# Reading a nanobody interface with Helicobacter acyl carrier protein

The starting design is a 126-residue nanobody (VHH) that meets its target, acyl carrier protein from Helicobacter, with all three CDR loops. The structures are computed, and every binding outcome is a prediction drawn from a modeled interface, not a measurement.

Starting design: QVQLVESGGGPVEAGGSLRLSCAASGRTLSNFYVAWFRQAPGKEREFLSVLLWSLGLASIADSVKGRFTMSRDPAKITVYLQMNGLKPEDTAVYYCAAIASLRGRSVDYYDTYDDWGQGTQVTVSS

Target: MEIVEKLFQEIGREDVTRDMEDLLEDGIIDSVDVIAFLSAAEKYYNKPISADFIEFDSFSNFANIRAMLDRALQGQ

The two are predicted to dock like this:
């Protein structure tokens, strides 16, 4: 299971799938979902995810979310 | 470190409105989670809202949803708490707090946050 998909399931959003675009822009996910997702990701990886790595389009789609996670988890 | 200064508190009649401000300064330009808490006399700090600065996204606690909203002004490096329909039970000291990473902690725990303002008093008369 792809990690972004797993994290959305962890926060109760299994309805959010990898084919979707403009997730935040179109209101498919909201602020509660973004913050819960980030907290779930930190628990999964057992590492902090600094808000410094989050950009305005980071939650537009699965590819962008995964890219943000990769940057944040490498400590860049 | 972020220095946080709350303002906008004061006396208000029941049913009234106030807008609290939390201005950030110092080495702040970084993205943060910024939260509002309040503490009534003899009670523990109560979580009200959190905003992810980079996206301007806010989440409001259920207890005040519909009455309170949170926003930001990037030009002033300031977050706001708009409080409408105020009640005597909203009387408390209101604090803003910030952190760069949740570190796997819940946003509604005050221990999650590293930087705190000194607070601003809100007093709602009956």
């Amino acid at each position: 299971m792809e990690i972004v998909e797993k994290l959305f399931q962890e926060i109760g959003r299994e309805d959010v799938t990898r084919d979707m675009e403009d997730l935040l822009e179109d209101g498919i996910i909201d602020s509660v979902d973004v913050i819960a997702f980030l907290s779930a990701a930190e628990k999964y990886y057992n590492k902090p995810i600094s808000a410094d790595f989050i950009e305005f389009d980071s939650f537009s789609n699965f590819a962008n979310i995964r890219a943000m996670l990769d940057r944040a988890l490498q400590g860049q | 470190q972020v220095q946080l200064v709350e303002s906008g508190g004061g006396p208000v009649e029941a049913g009234g409105s106030l807008r609290l401000s939390c201005a950030a300064s110092g080495r702040t330009l970084s993205n943060f989670y910024v939260a509002w808490f309040r503490q009534a006399p003899g009670k523990e700090r109560e979580f009200l809202s959190v905003l992810l600065w980079s996206l301007g996204l806010a989440s409001i606690a259920d207890s005040v949803k519909g009455r309170f909203t949170m926003s930001r002004d990037p030009a002033k490096i300031t977050v706001y708490l708009q409080m409408n329909g105020l009640k005597p039970e909203d009387t408390a000291v209101y604090y803003c707090a910030a952190i760069a990473s949740l570190r796997g902690r819940s946003v509604d725990y005050y221990d999650t946050y590293d930087d705190w303002g000194q607070g601003t008093q809100v007093t709602v008369s009956s």

Numbering runs sequentially along each chain, not by an antibody scheme. In CDR1, Asn31 rests against target Asp52 and Tyr33 against target Ile35. In CDR2, Leu52, Ser54 and Leu55 gather around target Ile54, Leu57 lies on target Leu24, Ser31 and Val34, and the Ala58 backbone hydrogen-bonds to that serine. In CDR3, Ala100 makes a backbone hydrogen bond with target Ala51, Leu102 touches target Ser39, and Ser101, Arg103 and Gly104 hydrogen-bond to target Glu42.

Each trial makes substitutions in the running best, initially this design, and is compared with it.

## Trial 1: Arg105Pro and Tyr109Ser

What happens when CDR3 takes a proline and gives up an aromatic ring?

Result: The pair is expected to reduce affinity, so the starting design stays. Arg105 only grazes target Ser39 and Tyr109 has no stable contact, yet the variant cannot be docked with confidence. Lost contacts explain little here; either substitution may disturb the loop's shape.

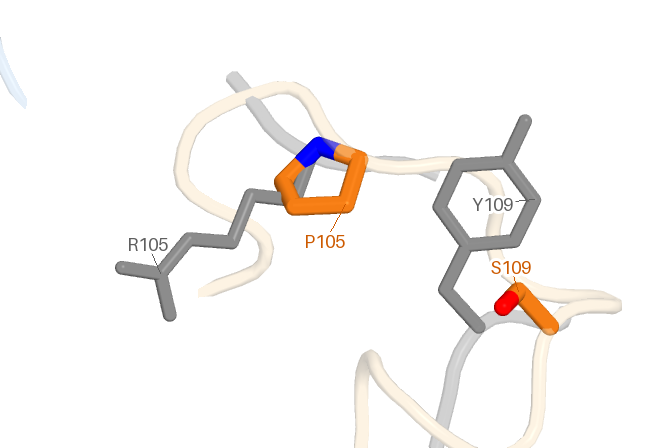
Arg105Pro and Tyr109Ser, with old side chains gray and new ones orange; target residues, blue in close-ups, are too distant to appear here. In every panel, a dashed line is a polar contact in that particular model; the discussion ignores those that don't recur across predictions.

## Trial 2: Asn31Arg and Leu52Ile

How does the design fare with a positive charge in CDR1 and a leucine isomer in CDR2?

Result: It ranks far higher and becomes the running best, carrying both substitutions forward. Arg31 keeps the asparagine's packing against target Asp52 and adds a salt bridge to it, while Ile52 covers target Ile54 as leucine did. Nearby, Tyr33 gains contact with target Leu38, Ser54 with target Glu55, and Leu55 with target Leu24. Charge pairing and a snugger hydrophobic fit are both plausible, and this trial cannot separate them.

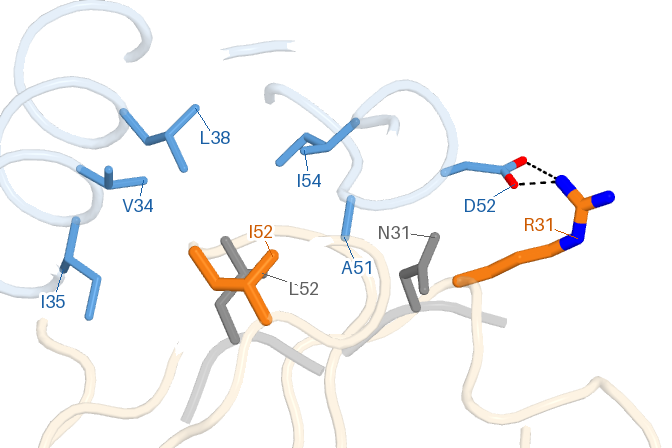
Asn31Arg and Leu52Ile, with target Val34, Ile35, Leu38, Ala51, Asp52 and Ile54.

## Trial 3: Ser101Met

What does a long, nonpolar side chain do at this CDR3 position?

Result: A large drop in affinity is expected, and the serine stays. In the running best, Ser101 only brushes target Glu42, Pro48, Ile49 and Ser50. Methionine packs against Pro48 and Ser50, but the binder's Leu102 loses a backbone hydrogen bond to Glu42. The added bulk may push the loop out of place.

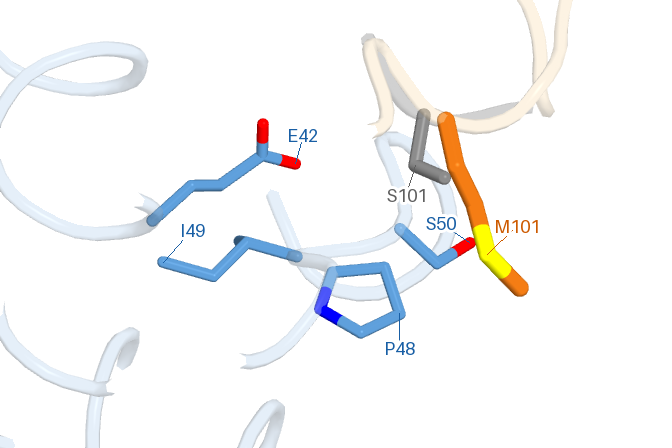
Ser101Met, with target Glu42, Pro48, Ile49 and Ser50.

## Trial 4: Ile52Gln

How does a polar amide compare with isoleucine in CDR2?

Result: Glutamine ranks far lower and is set aside. Ile52 packs against target Ile54, whereas the variant has no reliable pose. An amide here would probably give up water without finding a hydrogen-bond partner.

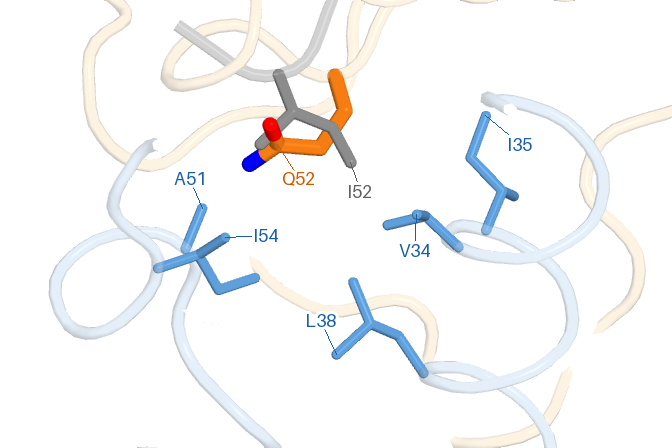
Ile52Gln, with target Val34, Ile35, Leu38, Ala51 and Ile54.

## Trial 5: Ser101Ile

What follows from a branched hydrophobic residue at position 101?

Result: This is expected to reduce affinity sharply, leaving the running best unchanged. Serine's light touch on target Glu42 and the Pro48 loop gives way to an uncertain placement of the binder. As with methionine, lack of room is a possible cause.

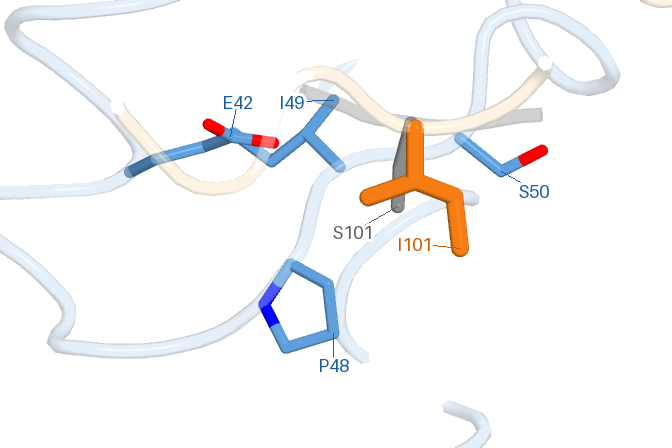
Ser101Ile, with target Glu42, Pro48, Ile49 and Ser50.

## Trial 6: Tyr33Phe

What is the effect of removing this CDR1 hydroxyl?

Result: The variant ranks about level, and the running best keeps its tyrosine. Both rings pack against target Leu38 and Ala51, suggesting that the ring does the work and the hydroxyl adds little.

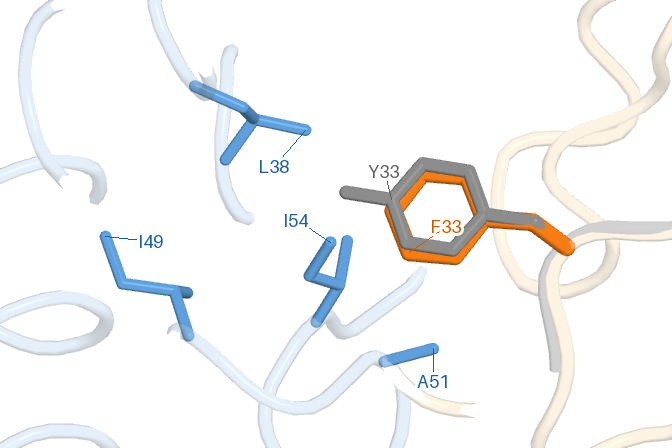
Tyr33Phe, with target Leu38, Ile49, Ala51 and Ile54.

## Trial 7: Tyr33Phe and Gly104Lys

What if that phenylalanine comes with a lysine in CDR3?

Result: Together they rank far lower, and neither is kept. Tyr33 packs on target Leu38 and Ala51, and the Gly104 backbone bonds to target Glu42, but the variant settles into no dependable pose. Since Tyr33Phe alone is neutral, lysine is the likely cause. Glycine may allow a backbone turn or close approach that a side chain obstructs.

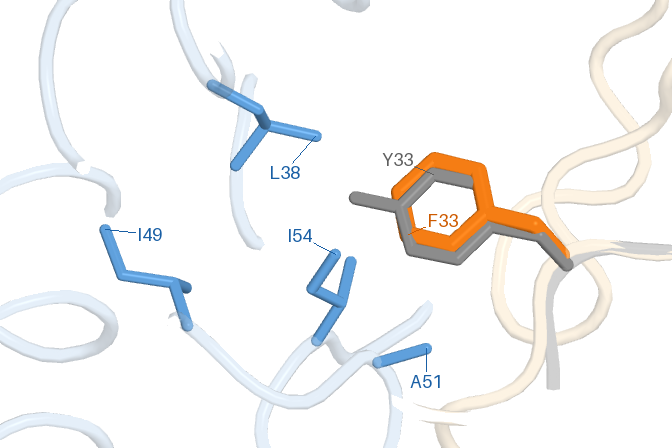
Tyr33Phe, with the variant laid onto the earlier design's pose beside target Leu38, Ile49, Ala51 and Ile54.

## Trial 8: Ser101Thr and Gly104Lys

How does the same lysine behave alongside a threonine?

Result: The combination is expected to reduce affinity and is not adopted. The nanobody sits differently: Thr101 loses serine's faint contacts, and Lys104 skims target Asp26, Gly27 and Ile28 in place of glycine's bond to Glu42. This fits a need for glycine, though threonine may contribute.

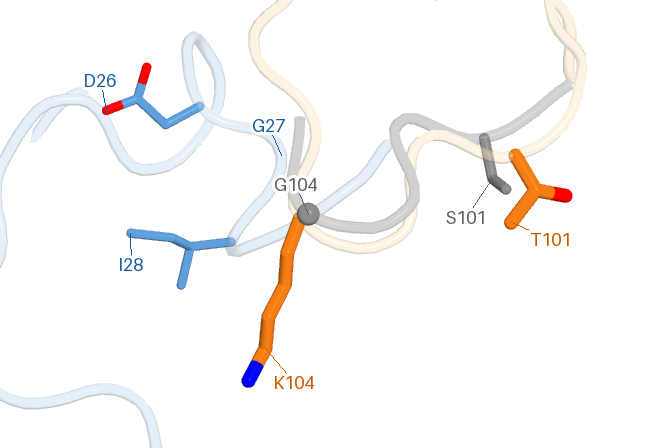
Ser101Thr and Gly104Lys, with the old binder laid onto the new pose near target Asp26, Gly27 and Ile28.

## Trial 9: Ser54Phe and Ala58Ser

What comes of adding a ring and a neighboring hydroxyl to CDR2?

Result: The design ranks much lower, so both original residues remain. Ser54 hydrogen-bonds to the backbone of target Ile54 and rests on Glu55, while the Ala58 backbone bonds to target Ser31. The variant's placement is uncertain. Phenylalanine lacks serine's hydroxyl and needs more space, but its effect is not isolated.

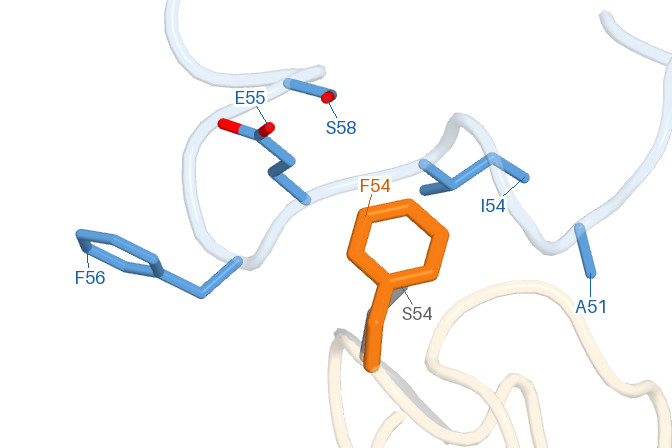
Ser54Phe, with the variant laid onto the earlier design's pose beside target Ala51, Ile54, Glu55, Phe56 and Ser58.

## Trial 10: Ala100Lys

What does a long, positive side chain do near the start of CDR3?

Result: Lysine is expected to enhance affinity greatly and joins the running best. It retains alanine's backbone hydrogen bond with target Ala51 and adds packing and a salt bridge with target Asp52. The binder's Arg31 gives up its own bridge to Asp52, forms one with target Glu55, and hydrogen-bonds to the backbone of target Asp52 and Ile54. The gain probably comes from each acid now having its own positive partner.

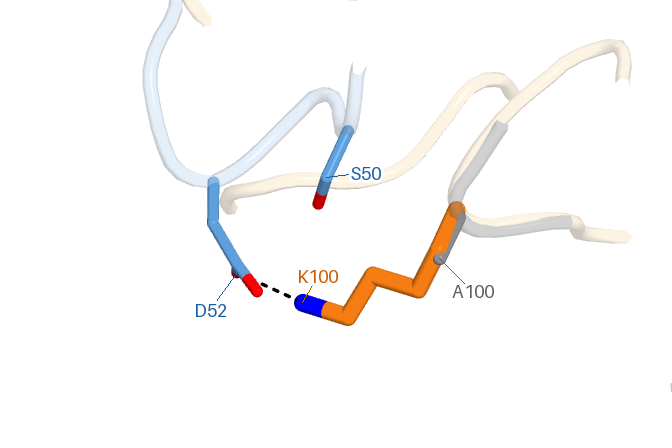
Ala100Lys, with target Ser50 and Asp52.

## Trial 11: Ser59Asp and Gly104Ile

How do an acid in CDR2 and an isoleucine in CDR3 compare with the running best?

Result: They rank far lower and are dropped. Ser59 lightly touches target Ser31, Val32 and Ile35, and Gly104 bonds to target Glu42; the variant has no trustworthy pose. Aspartate may suit this acidic target poorly, or replacing glycine may again be costly.

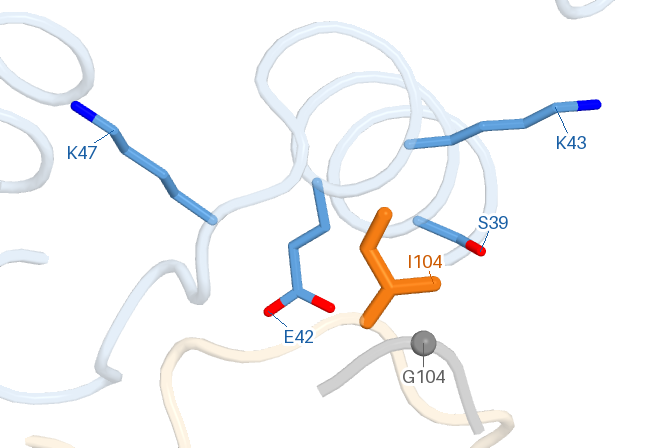
Gly104Ile, with the variant laid onto the earlier design's pose beside target Ser39, Glu42, Lys43 and Lys47.

## Trial 12: Leu55His and Val107Ile

What happens with histidine in CDR2 and an extra methyl group in CDR3?

Result: Expected affinity falls steeply, and the running best stands. Leu55 nestles among target Leu24, Ile54, Phe56 and Phe59, and Val107 lies on target Ile35. The variant cannot be placed reliably. A polar ring could mismatch that hydrophobic patch, although isoleucine could also crowd its site.

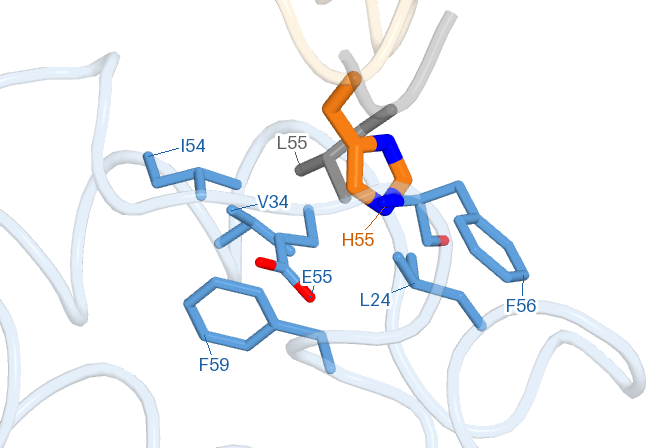
Leu55His, with target Leu24, Val34, Ile54, Glu55, Phe56 and Phe59.

## Trial 13: Ile52Phe

How does an aromatic side chain fare at position 52?

Result: Phenylalanine ranks much lower, so isoleucine stays. Its packing on target Ile54 is replaced by an unresolved pose. Taken with glutamine, this suggests the site needs a compact shape as well as a nonpolar surface.

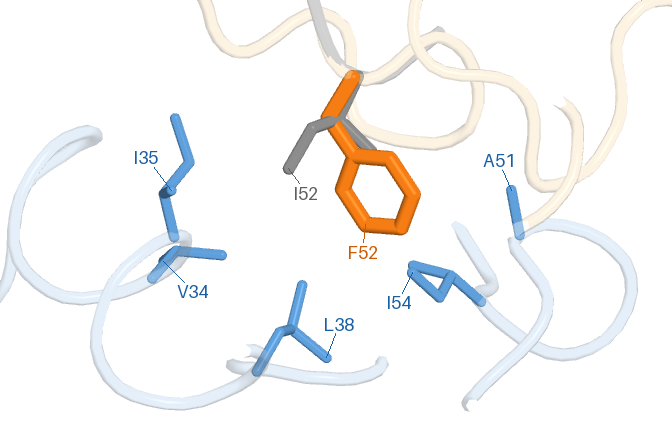
Ile52Phe, with the variant laid onto the earlier design's pose beside target Val34, Ile35, Leu38, Ala51 and Ile54.

## Trial 14: Ser101Lys

What does a positive charge do at position 101?

Result: It is expected to reduce affinity greatly and is not retained. Serine sits just within reach of target Glu42 and the Pro48 loop, but lysine yields no convincing pose despite the nearby acid. Methionine, isoleucine and lysine differ in chemistry yet are all larger than serine, which points to size as the limit.

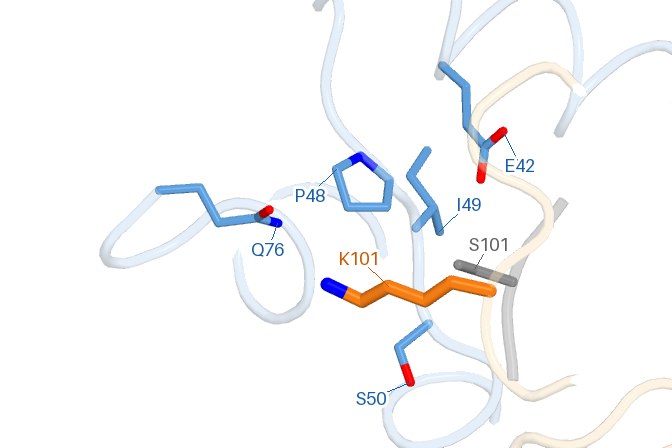
Ser101Lys, with the variant laid onto the earlier design's pose beside target Glu42, Pro48, Ile49, Ser50 and Gln76.

## Trial 15: Leu55Phe and Ser59Leu

What is the effect of two larger hydrophobic residues in CDR2?

Result: This pair ranks far below the running best, which is kept. Leu55 fits the patch around target Phe56 and Ser59 skims the helix bearing target Val32, but the variant's docking is uncertain. Either site may lack room; neither is tested alone.

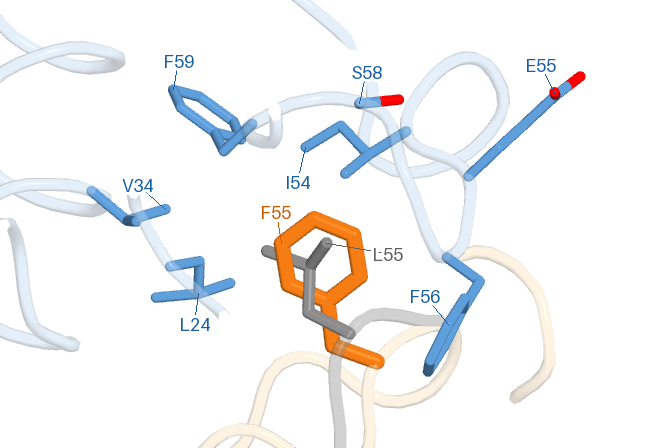
Leu55Phe, with target Leu24, Val34, Ile54, Glu55, Phe56, Ser58 and Phe59.

## Trial 16: Leu102Val

How does a shorter branched side chain compare in CDR3?

Result: Valine is expected to reduce affinity substantially, so leucine remains. Leu102 packs on target Ser39, while the variant finds no clear pose. Valine may fall short of that helix, or its branching next to the backbone may distort the loop.

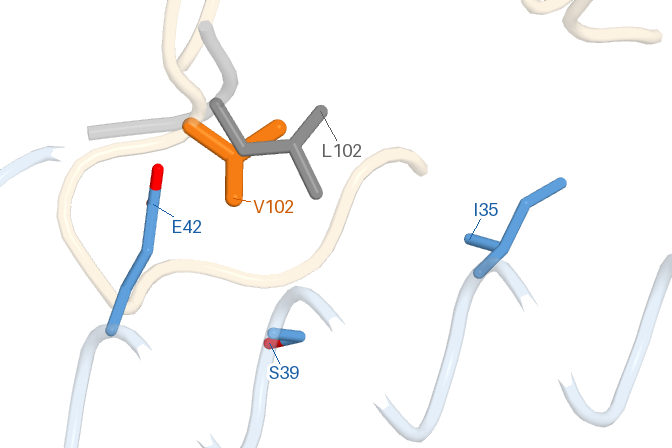
Leu102Val, with target Ile35, Ser39 and Glu42.

## The overall best design

The best design comes from trial 10 and carries Asn31Arg, Leu52Ile and Ala100Lys. It ranks far higher than the start, and its interface is predicted with confidence.

Final design: QVQLVESGGGPVEAGGSLRLSCAASGRTLSRFYVAWFRQAPGKEREFLSVLIWSLGLASIADSVKGRFTMSRDPAKITVYLQMNGLKPEDTAVYYCAAIKSLRGRSVDYYDTYDDWGQGTQVTVSS

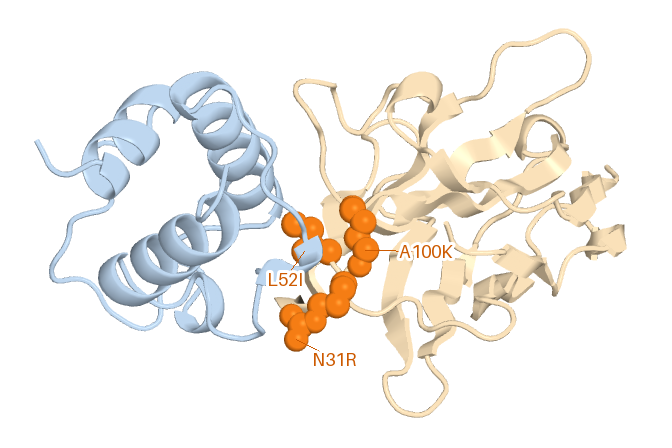
The whole final complex, with the target pale blue, the binder pale orange and side chains that differ from the start as orange spheres.

## What this target wants from a binder

The predictions favor long, positive side chains facing target Asp52 and Glu55, supplied by binder Lys100 and Arg31. Placement matters, since lysine fares poorly at binder positions 101 and 104.

On the target's hydrophobic surface, they favor medium-sized aliphatic residues: binder Ile52 on target Ile54, Leu55 by target Phe56 and Phe59, and the untested Leu57 on target Leu24 and Val34. Binder position 33 accepts tyrosine or phenylalanine. In CDR3, Leu102 and Val107 cover target Ser39 and Ile35.

They also favor small residues at close approaches: binder Ser54 at the target Ile54 backbone, and Ser101 and Gly104 in the loop whose backbone holds target Glu42.

The modeled outcomes argue against bulk at binder position 101, a side chain at 104, polar or aromatic residues at 52, and valine at 102. Replacements at 54, 55, 58, 59, 105, 107 and 109 rank lower only as parts of pairs, so those cautions are less certain.